# Nanobody replacements against elongation factor 1-beta

## The covered surface

The binder covers a patch of elongation factor 1-beta from the TACK group of archaea, made of strands with mixed polar and hydrophobic side chains, an acidic loop and a loop bearing a phenylalanine. Nothing here is measured: all structures and effects on binding are computational predictions.

Target: MGKVLVLVRLLPEDVETTPETLLERVKEKLPEIYEVLRHQAEPIAFGLQALRMIIAMPEEYIGGTNELEEILSQVQGVSQVDVLNVSRAL

Starting nanobody: QVQLQQSGGGLVQAGGSLRLSCAASGRTSSIYTMGWFRQAPGKEREFVGGIFSATGRTTYADSVRGRFTISRDDAKATVYLQMNSLKPEDTAVYYCATLVRVTPGGLNYVELIWGQGTQVTVSS

Predicted complex (target, then binder):
Amino acid sequence: MGKVLVLVRLLPEDVETTPETLLERVKEKLPEIYEVLRHQAEPIAFGLQALRMIIAMPEEYIGGTNELEEILSQVQGVSQVDVLNVSRAL
Amino acid sequence: QVQLQQSGGGLVQAGGSLRLSCAASGRTSSIYTMGWFRQAPGKEREFVGGIFSATGRTTYADSVRGRFTISRDDAKATVYLQMNSLKPEDTAVYYCATLVRVTPGGLNYVELIWGQGTQVTVSS
């Protein structure tokens, strides 16, 4: 039973929204089929920091990354969701 | 593809005021943030202040807080820097800058775009 690893980057609305705040809100909103395996703050400019995450989901899940992107886009304080890579895990 | 055109600047006495303008053209809907940096001779470029498109919130470096104000005119895709109570230490080349969304090859990222720069000189 395989998993898909999705590398995503969340851009905040402004400097008041920190990566730590975004991560907390993501974990509160993500269904259990999604698991945040790793996360890292990524400095950008203007004092902004993006949140990078590796999120695992089941390979056979019908919703795919489209559902994940929609959920993440609705997290409070997220301005943009970037899917940077999608790969299979054994 | 966003281009920035700066205007304003020049020579002013300490205690005076200037207003800088930065007009964006091209795919202005891709603008994420706009703001200002400055570079004094022999120093690294430093952040002055910015405005975030999603919230309209402004932020400022401590050295200019209370003296400089950023505003925008969405219809003209233009951001202004009102500089009051100017000091000789504010002398620098001022650069408008914007973070824009770009999508080369289907991958999204942000790009930092710079204006051409304008000299502000504050005399004693």

Numbering is sequential along each chain, not by an antibody scheme. Initially, the binder's F37, F47, L99 and L112 gather around target F46. CDR2 faces the acidic loop, target E13 to E16, while CDR3 reaches target R9, I44, Q80 and D82. Each trial modifies the best design so far, called the parent.

## CDR1, CDR2 and the acidic loop

Trial 1. With T33D+F52L+T55I+L107F in place, predicted binding is far weaker than for the parent. The variant has no reliable pose, so explanations are inferences from the old contacts. Binder I55 cannot repeat the threonine's hydrogen bond to target D14, and binder D33 would put a charge near hydrophobic target F46 and L48.

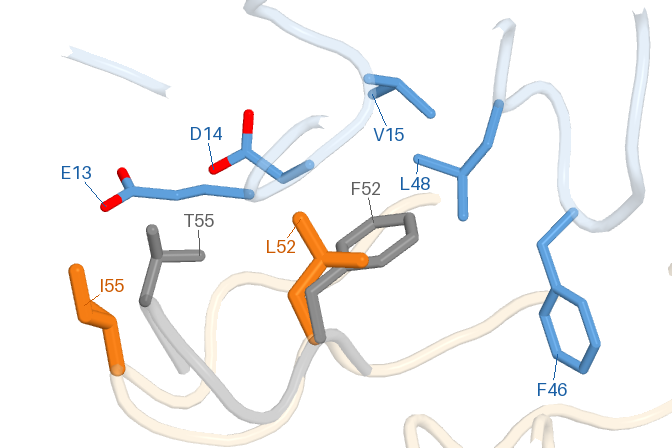
F52L and T55I overlaid on the parent's pose near target E13, D14, V15 and L48, with old side chains gray, new ones orange and target residues blue. Throughout, dashed lines are the polar contacts of just the one model drawn; the text counts only contacts that most of the models share.

Trial 2. Relative to the parent, Y32D+G35S+F52W+N108E makes a much poorer predicted binder, with no dependable placement. Binder Y32 lies against target L11, P12 and L48 and hydrogen-bonds to the P12 backbone, contacts a short aspartate is unlikely to reproduce. Binder E108 may also be repelled by target D82.

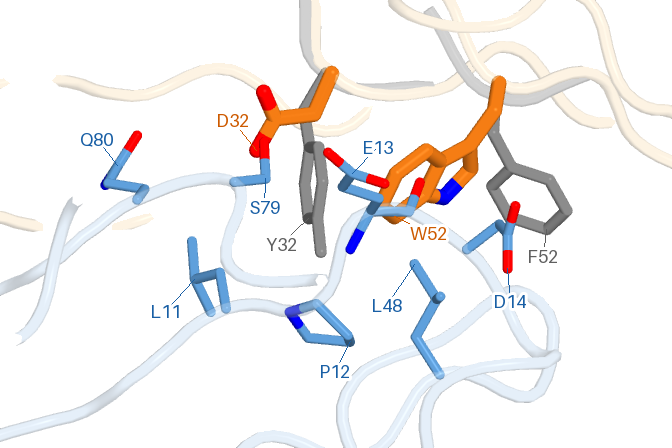
F52W and Y32D on the parent's pose, with target L11, P12, D14 and L48.

Trial 3. Should Y32I+A54R+R101N+V110D be adopted, the target is expected to be held far more weakly. The arrangement of the complex is uncertain. Plausible costs are the lost hydroxyl of binder Y32 and a carboxylate at binder position 110, where valine grazes target L11 and I44.

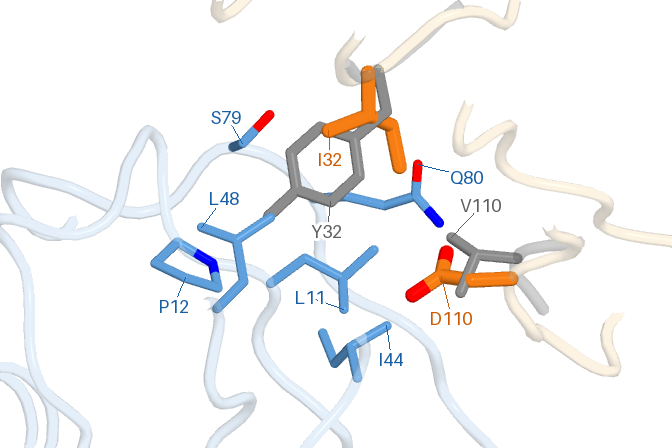
Y32I and V110D on the parent's pose, with target L11, P12 and I44.

Trial 4. Variant Y32S+F52I+A54V+N108P shows a large loss in predicted affinity and no settled pose. It removes binder rings that cover target L11, V15 and L48. Proline at binder position 108 could also disturb the backbone that hydrogen-bonds to target R9.

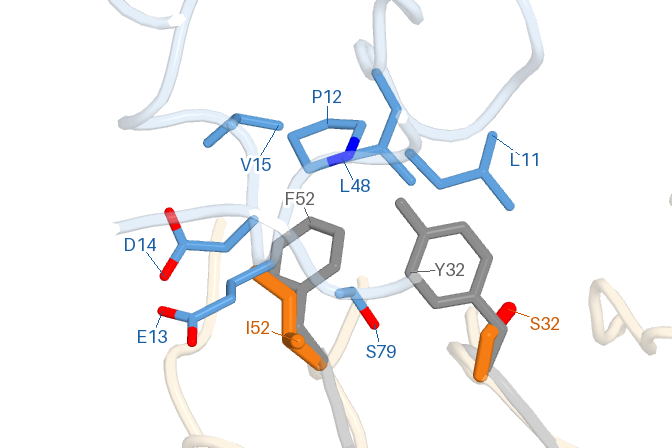
F52I and Y32S on the parent's pose, with target L11, V15 and L48.

Trial 5. Computed for G35V+R57Y+A97S+L112Y: much weaker binding, without a trustworthy pose. Tyrosine cannot keep the salt bridge from binder R57 to target D14, and larger side chains at binder positions 35 and 112 may crowd target F46. The starting design remains the parent.

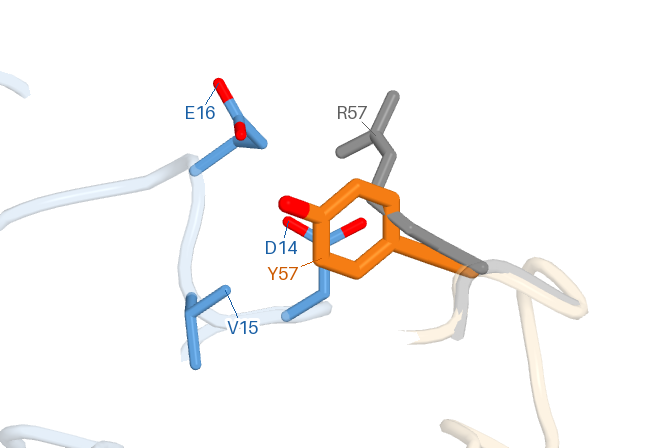
R57Y on the parent's pose, with target D14, V15 and E16.

## The strand edge from S79 to D82

Trial 6. With Y32E+F52Y+A54R+R101H in place, predicted binding is stronger than for the parent. Binder E32 gives up the tyrosine's contacts with target P12 and L48, stays against L11, and hydrogen-bonds to S79 and Q80. Binder Y52 keeps the phenylalanine's contacts and adds a hydrogen bond to the target F46 backbone.

Binder R54 still touches target E13 but also hydrogen-bonds to the side chain and backbone of S79. Binder H101 retains target Q80 and gains a hydrogen bond to D82. These polar pairings probably drive the gain, although none is isolated, and A54R also appears in trial 3. All four replacements are carried forward.

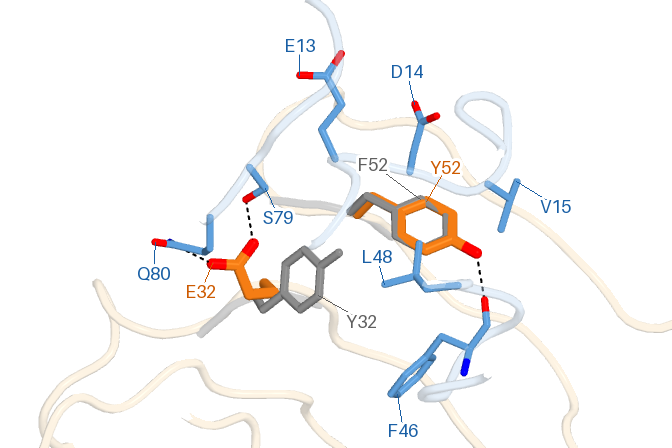
F52Y and Y32E with target F46, L48, S79 and Q80.

Trial 7. Relative to the new parent, G35A+T55S+A97V+N108D makes a far poorer predicted binder that cannot be placed reliably. Binder D108 would set a negative charge beside target D82. The added bulk at binder positions 35 and 97, both at the fringe of target F46, may also matter.

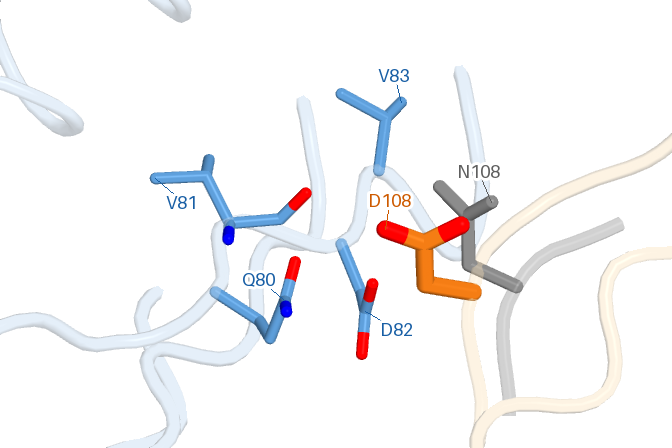
N108D on the parent's pose, with target Q80 to V83.

Trial 8. Should E32L+Y52F+P104R+V110P be adopted, the target is expected to be held about equally tightly. Binder L32 only brushes target L11 and Q80, losing the glutamate's hydrogen bonds, and binder F52 trades its hydrogen bond to target F46 for simple contact. Binder P110 touches target L11 and I44 as valine does, while position 104 makes no lasting contact either way. Binder R54 loses a hydrogen bond to target S79, but binder H101 gains one to Q80, perhaps partly compensating. The parent is kept.

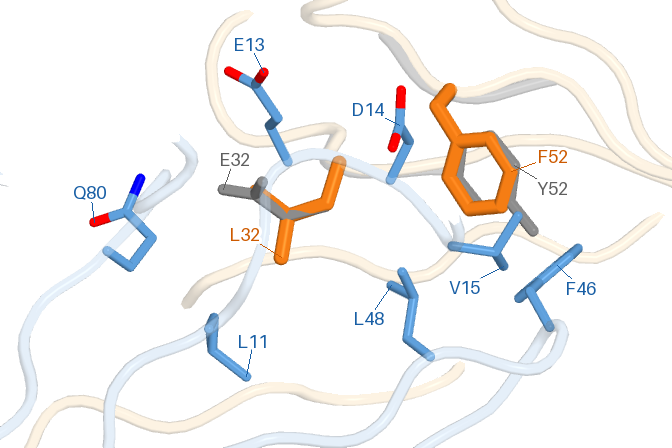
Y52F and E32L with target L11, F46, L48 and Q80.

Trial 9. Variant E32I+Y52F+R54I+V110T shows a large loss in predicted affinity. The hydrogen bonds from binder positions 32 and 52 disappear, as in trial 8. Here, however, binder I54 touches target E13 and S79 without hydrogen bonding, and binder T110 loses target I44. Those further losses may explain the different outcome.

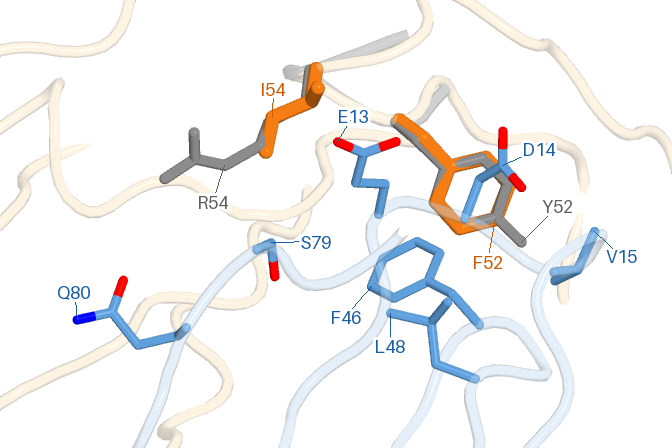
Y52F and R54I with target E13, F46 and S79.

## F46 and its flanking contacts

Trial 10. Computed for T33A: tighter binding to the target. Both threonine and alanine touch target F46, but new contacts appear nearby: binder Y52 with target F46, R57 with D14, and L112 with A45. Removing a hydroxyl beside the aromatic ring may let the surfaces settle closer. T33A joins the parent.

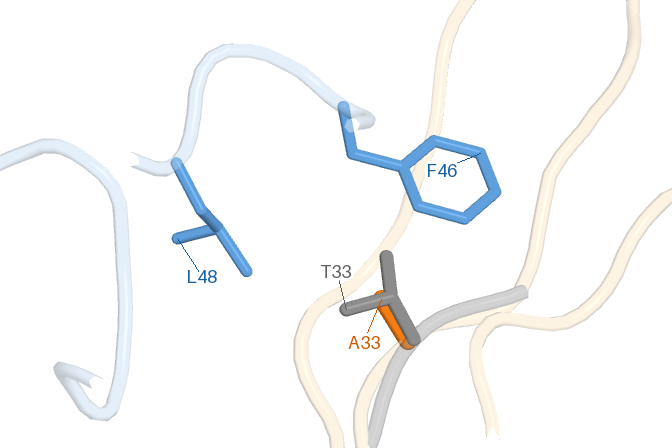
T33A with target F46 and L48.

Trial 11. With T55L in place, predicted binding is far weaker than for the parent, and no pose is dependable. Binder T55 rests against target E13 and D14 and hydrogen-bonds to D14. Leucine, bulkier and without a hydroxyl, probably fits this acidic loop poorly.

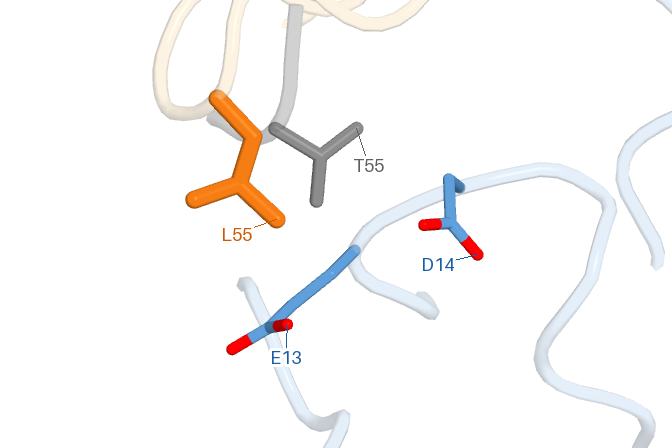
T55L on the parent's pose, with target E13 and D14.

Trial 12. Relative to the parent, R54L+R57F+N108E+V110I makes a much poorer predicted binder, of uncertain placement. It removes both binder arginines beside the acidic loop, and with them the hydrogen bonds to target S79 and the salt bridge to D14. It also puts an acid near target D82.

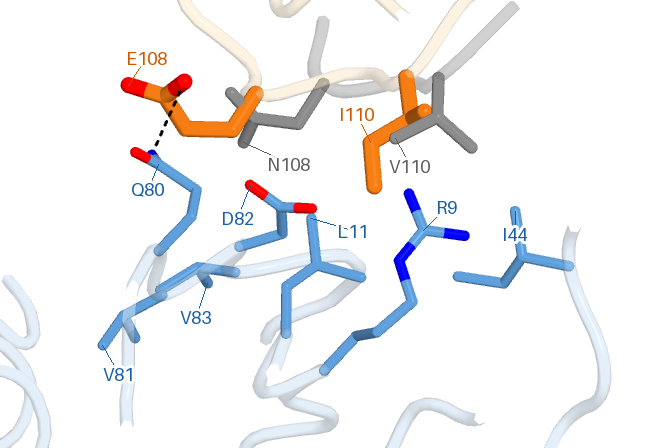
N108E and V110I on the parent's pose, with target R9, I44 and D82.

Trial 13. Should A33V+T98Y+P104R+V110P be adopted, the target is expected to be held more tightly. Binder V33, like alanine, offers target F46 a small nonpolar surface. Binder P110 keeps target I44, adds R9 and may stiffen CDR3. Binder Y98 loses the threonine's faint contact with target F46, R104 has no lasting partner, and the extra Y52 and R57 contacts from trial 10 recede. The contacts do not clearly explain the gain, particularly as P104R and V110P also occur in the neutral trial 8. All four are carried forward.

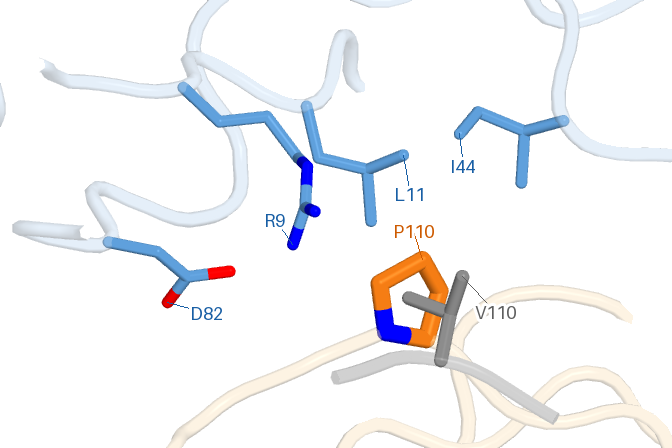
V110P with target R9, L11 and I44.

Trial 14. Variant V33L+Y52I+T55R+L99M shows a large loss in predicted affinity and lacks a credible pose. It alters binder positions 33, 52 and 99, all adjoining target F46, and removes the tyrosine's hydrogen bond there. Binder R55 complements the acidic loop in charge but may be too long for the threonine's place.

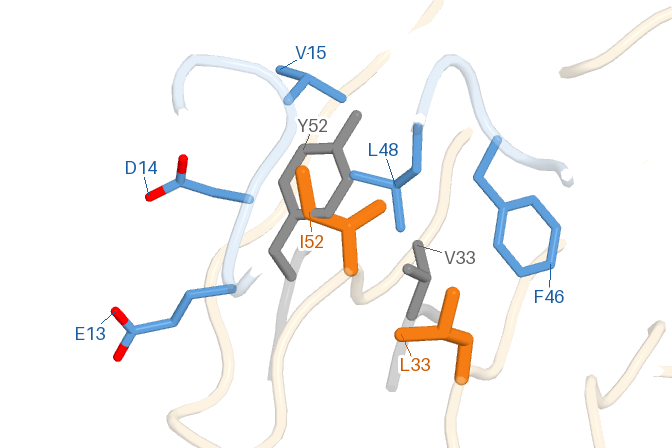
Y52I and V33L on the parent's pose, with target V15, F46 and L48.

## Polar contacts at D82 and D14

Trial 15. Computed for E32P+G35Y+H101F+Y109L: much weaker binding, in a different pose. Binder P32 merely skims target Q80, without the glutamate's hydrogen bonds. Binder F101 leaves target Q80 and D82 for R9, and L109 loses the tyrosine's light contact with R9 and D82. Binder Y35 meets target L48, whereas glycine borders F46, suggesting that its bulk may help displace the target.

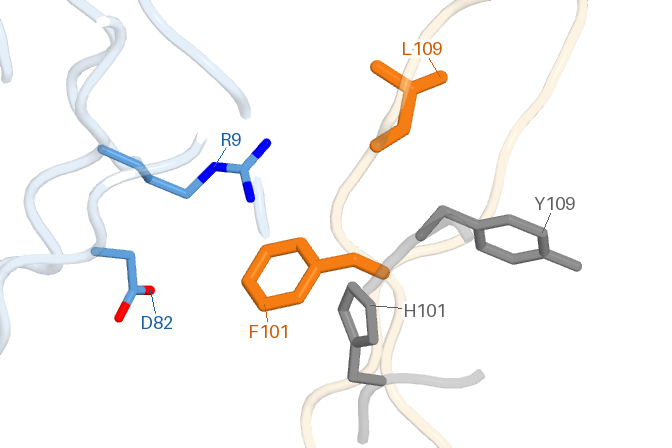
H101F and Y109L with target R9 and D82, the parent overlaid on the variant's pose.

Trial 16. With T55N in place, predicted binding is far weaker than for the parent. Binder N55 still hydrogen-bonds to target D14 but loses the threonine's close fit against E13 and D14. Elsewhere, binder R57 gains contact with target D14, while binder H101 sits less closely against D82. Taken with T55L, this suggests that shape matters here as well as hydrogen bonding.

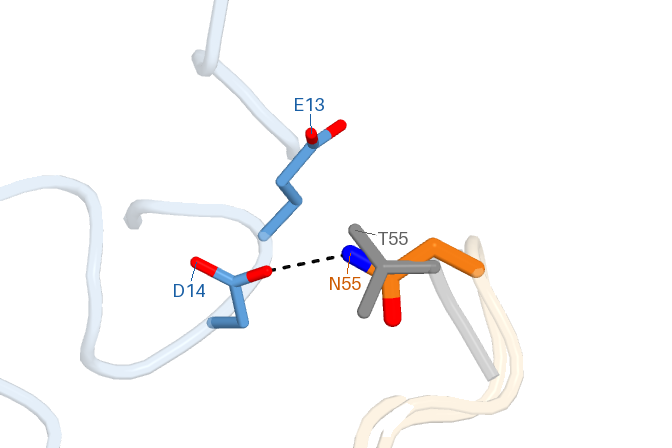
T55N with target E13 and D14.

## The interface as a whole

The best design comes from trial 13 and carries Y32E+T33V+F52Y+A54R+T98Y+R101H+P104R+V110P. It is predicted to bind far better than the start, with a confidently modelled interface.

Final nanobody: QVQLQQSGGGLVQAGGSLRLSCAASGRTSSIEVMGWFRQAPGKEREFVGGIYSRTGRTTYADSVRGRFTISRDDAKATVYLQMNSLKPEDTAVYYCAYLVHVTRGGLNYPELIWGQGTQVTVSS

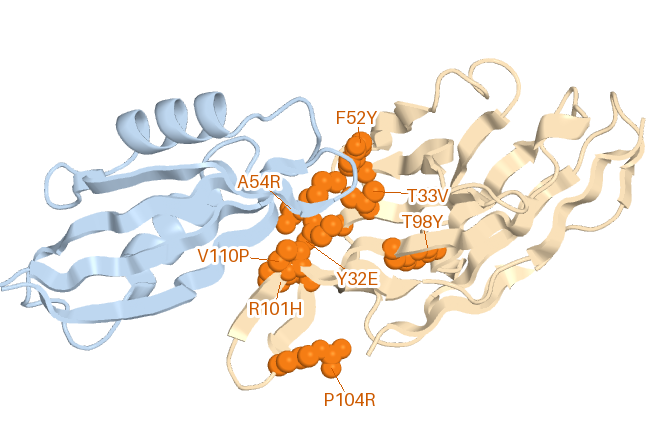
The final complex, with the target pale blue, the binder pale orange and side chains that differ from the start as orange spheres.

The predictions favor a hydrophobic cradle for target F46, built from binder F37, F47, L99, L112 and a small nonpolar residue at position 33. Beside it, they favor an aromatic ring at binder position 52 against target V15 and L48, and proline or valine at 110 against target I44.

Around this core, they favor threonine at binder position 55 and arginine at 57 for target D14, arginine at 54 for S79, and histidine at 101 for D82. Binder E32 pairs with target S79 and Q80, although its hydrogen bonds and that of Y52 appear dispensable in some combinations.

The clearest thing to avoid is replacing binder T55. On weaker evidence, drawn from combined replacements, the predictions also disfavor enlarging binder G35, placing an acid at position 108 beside target D82, and exchanging the CDR2 arginines for hydrophobic residues.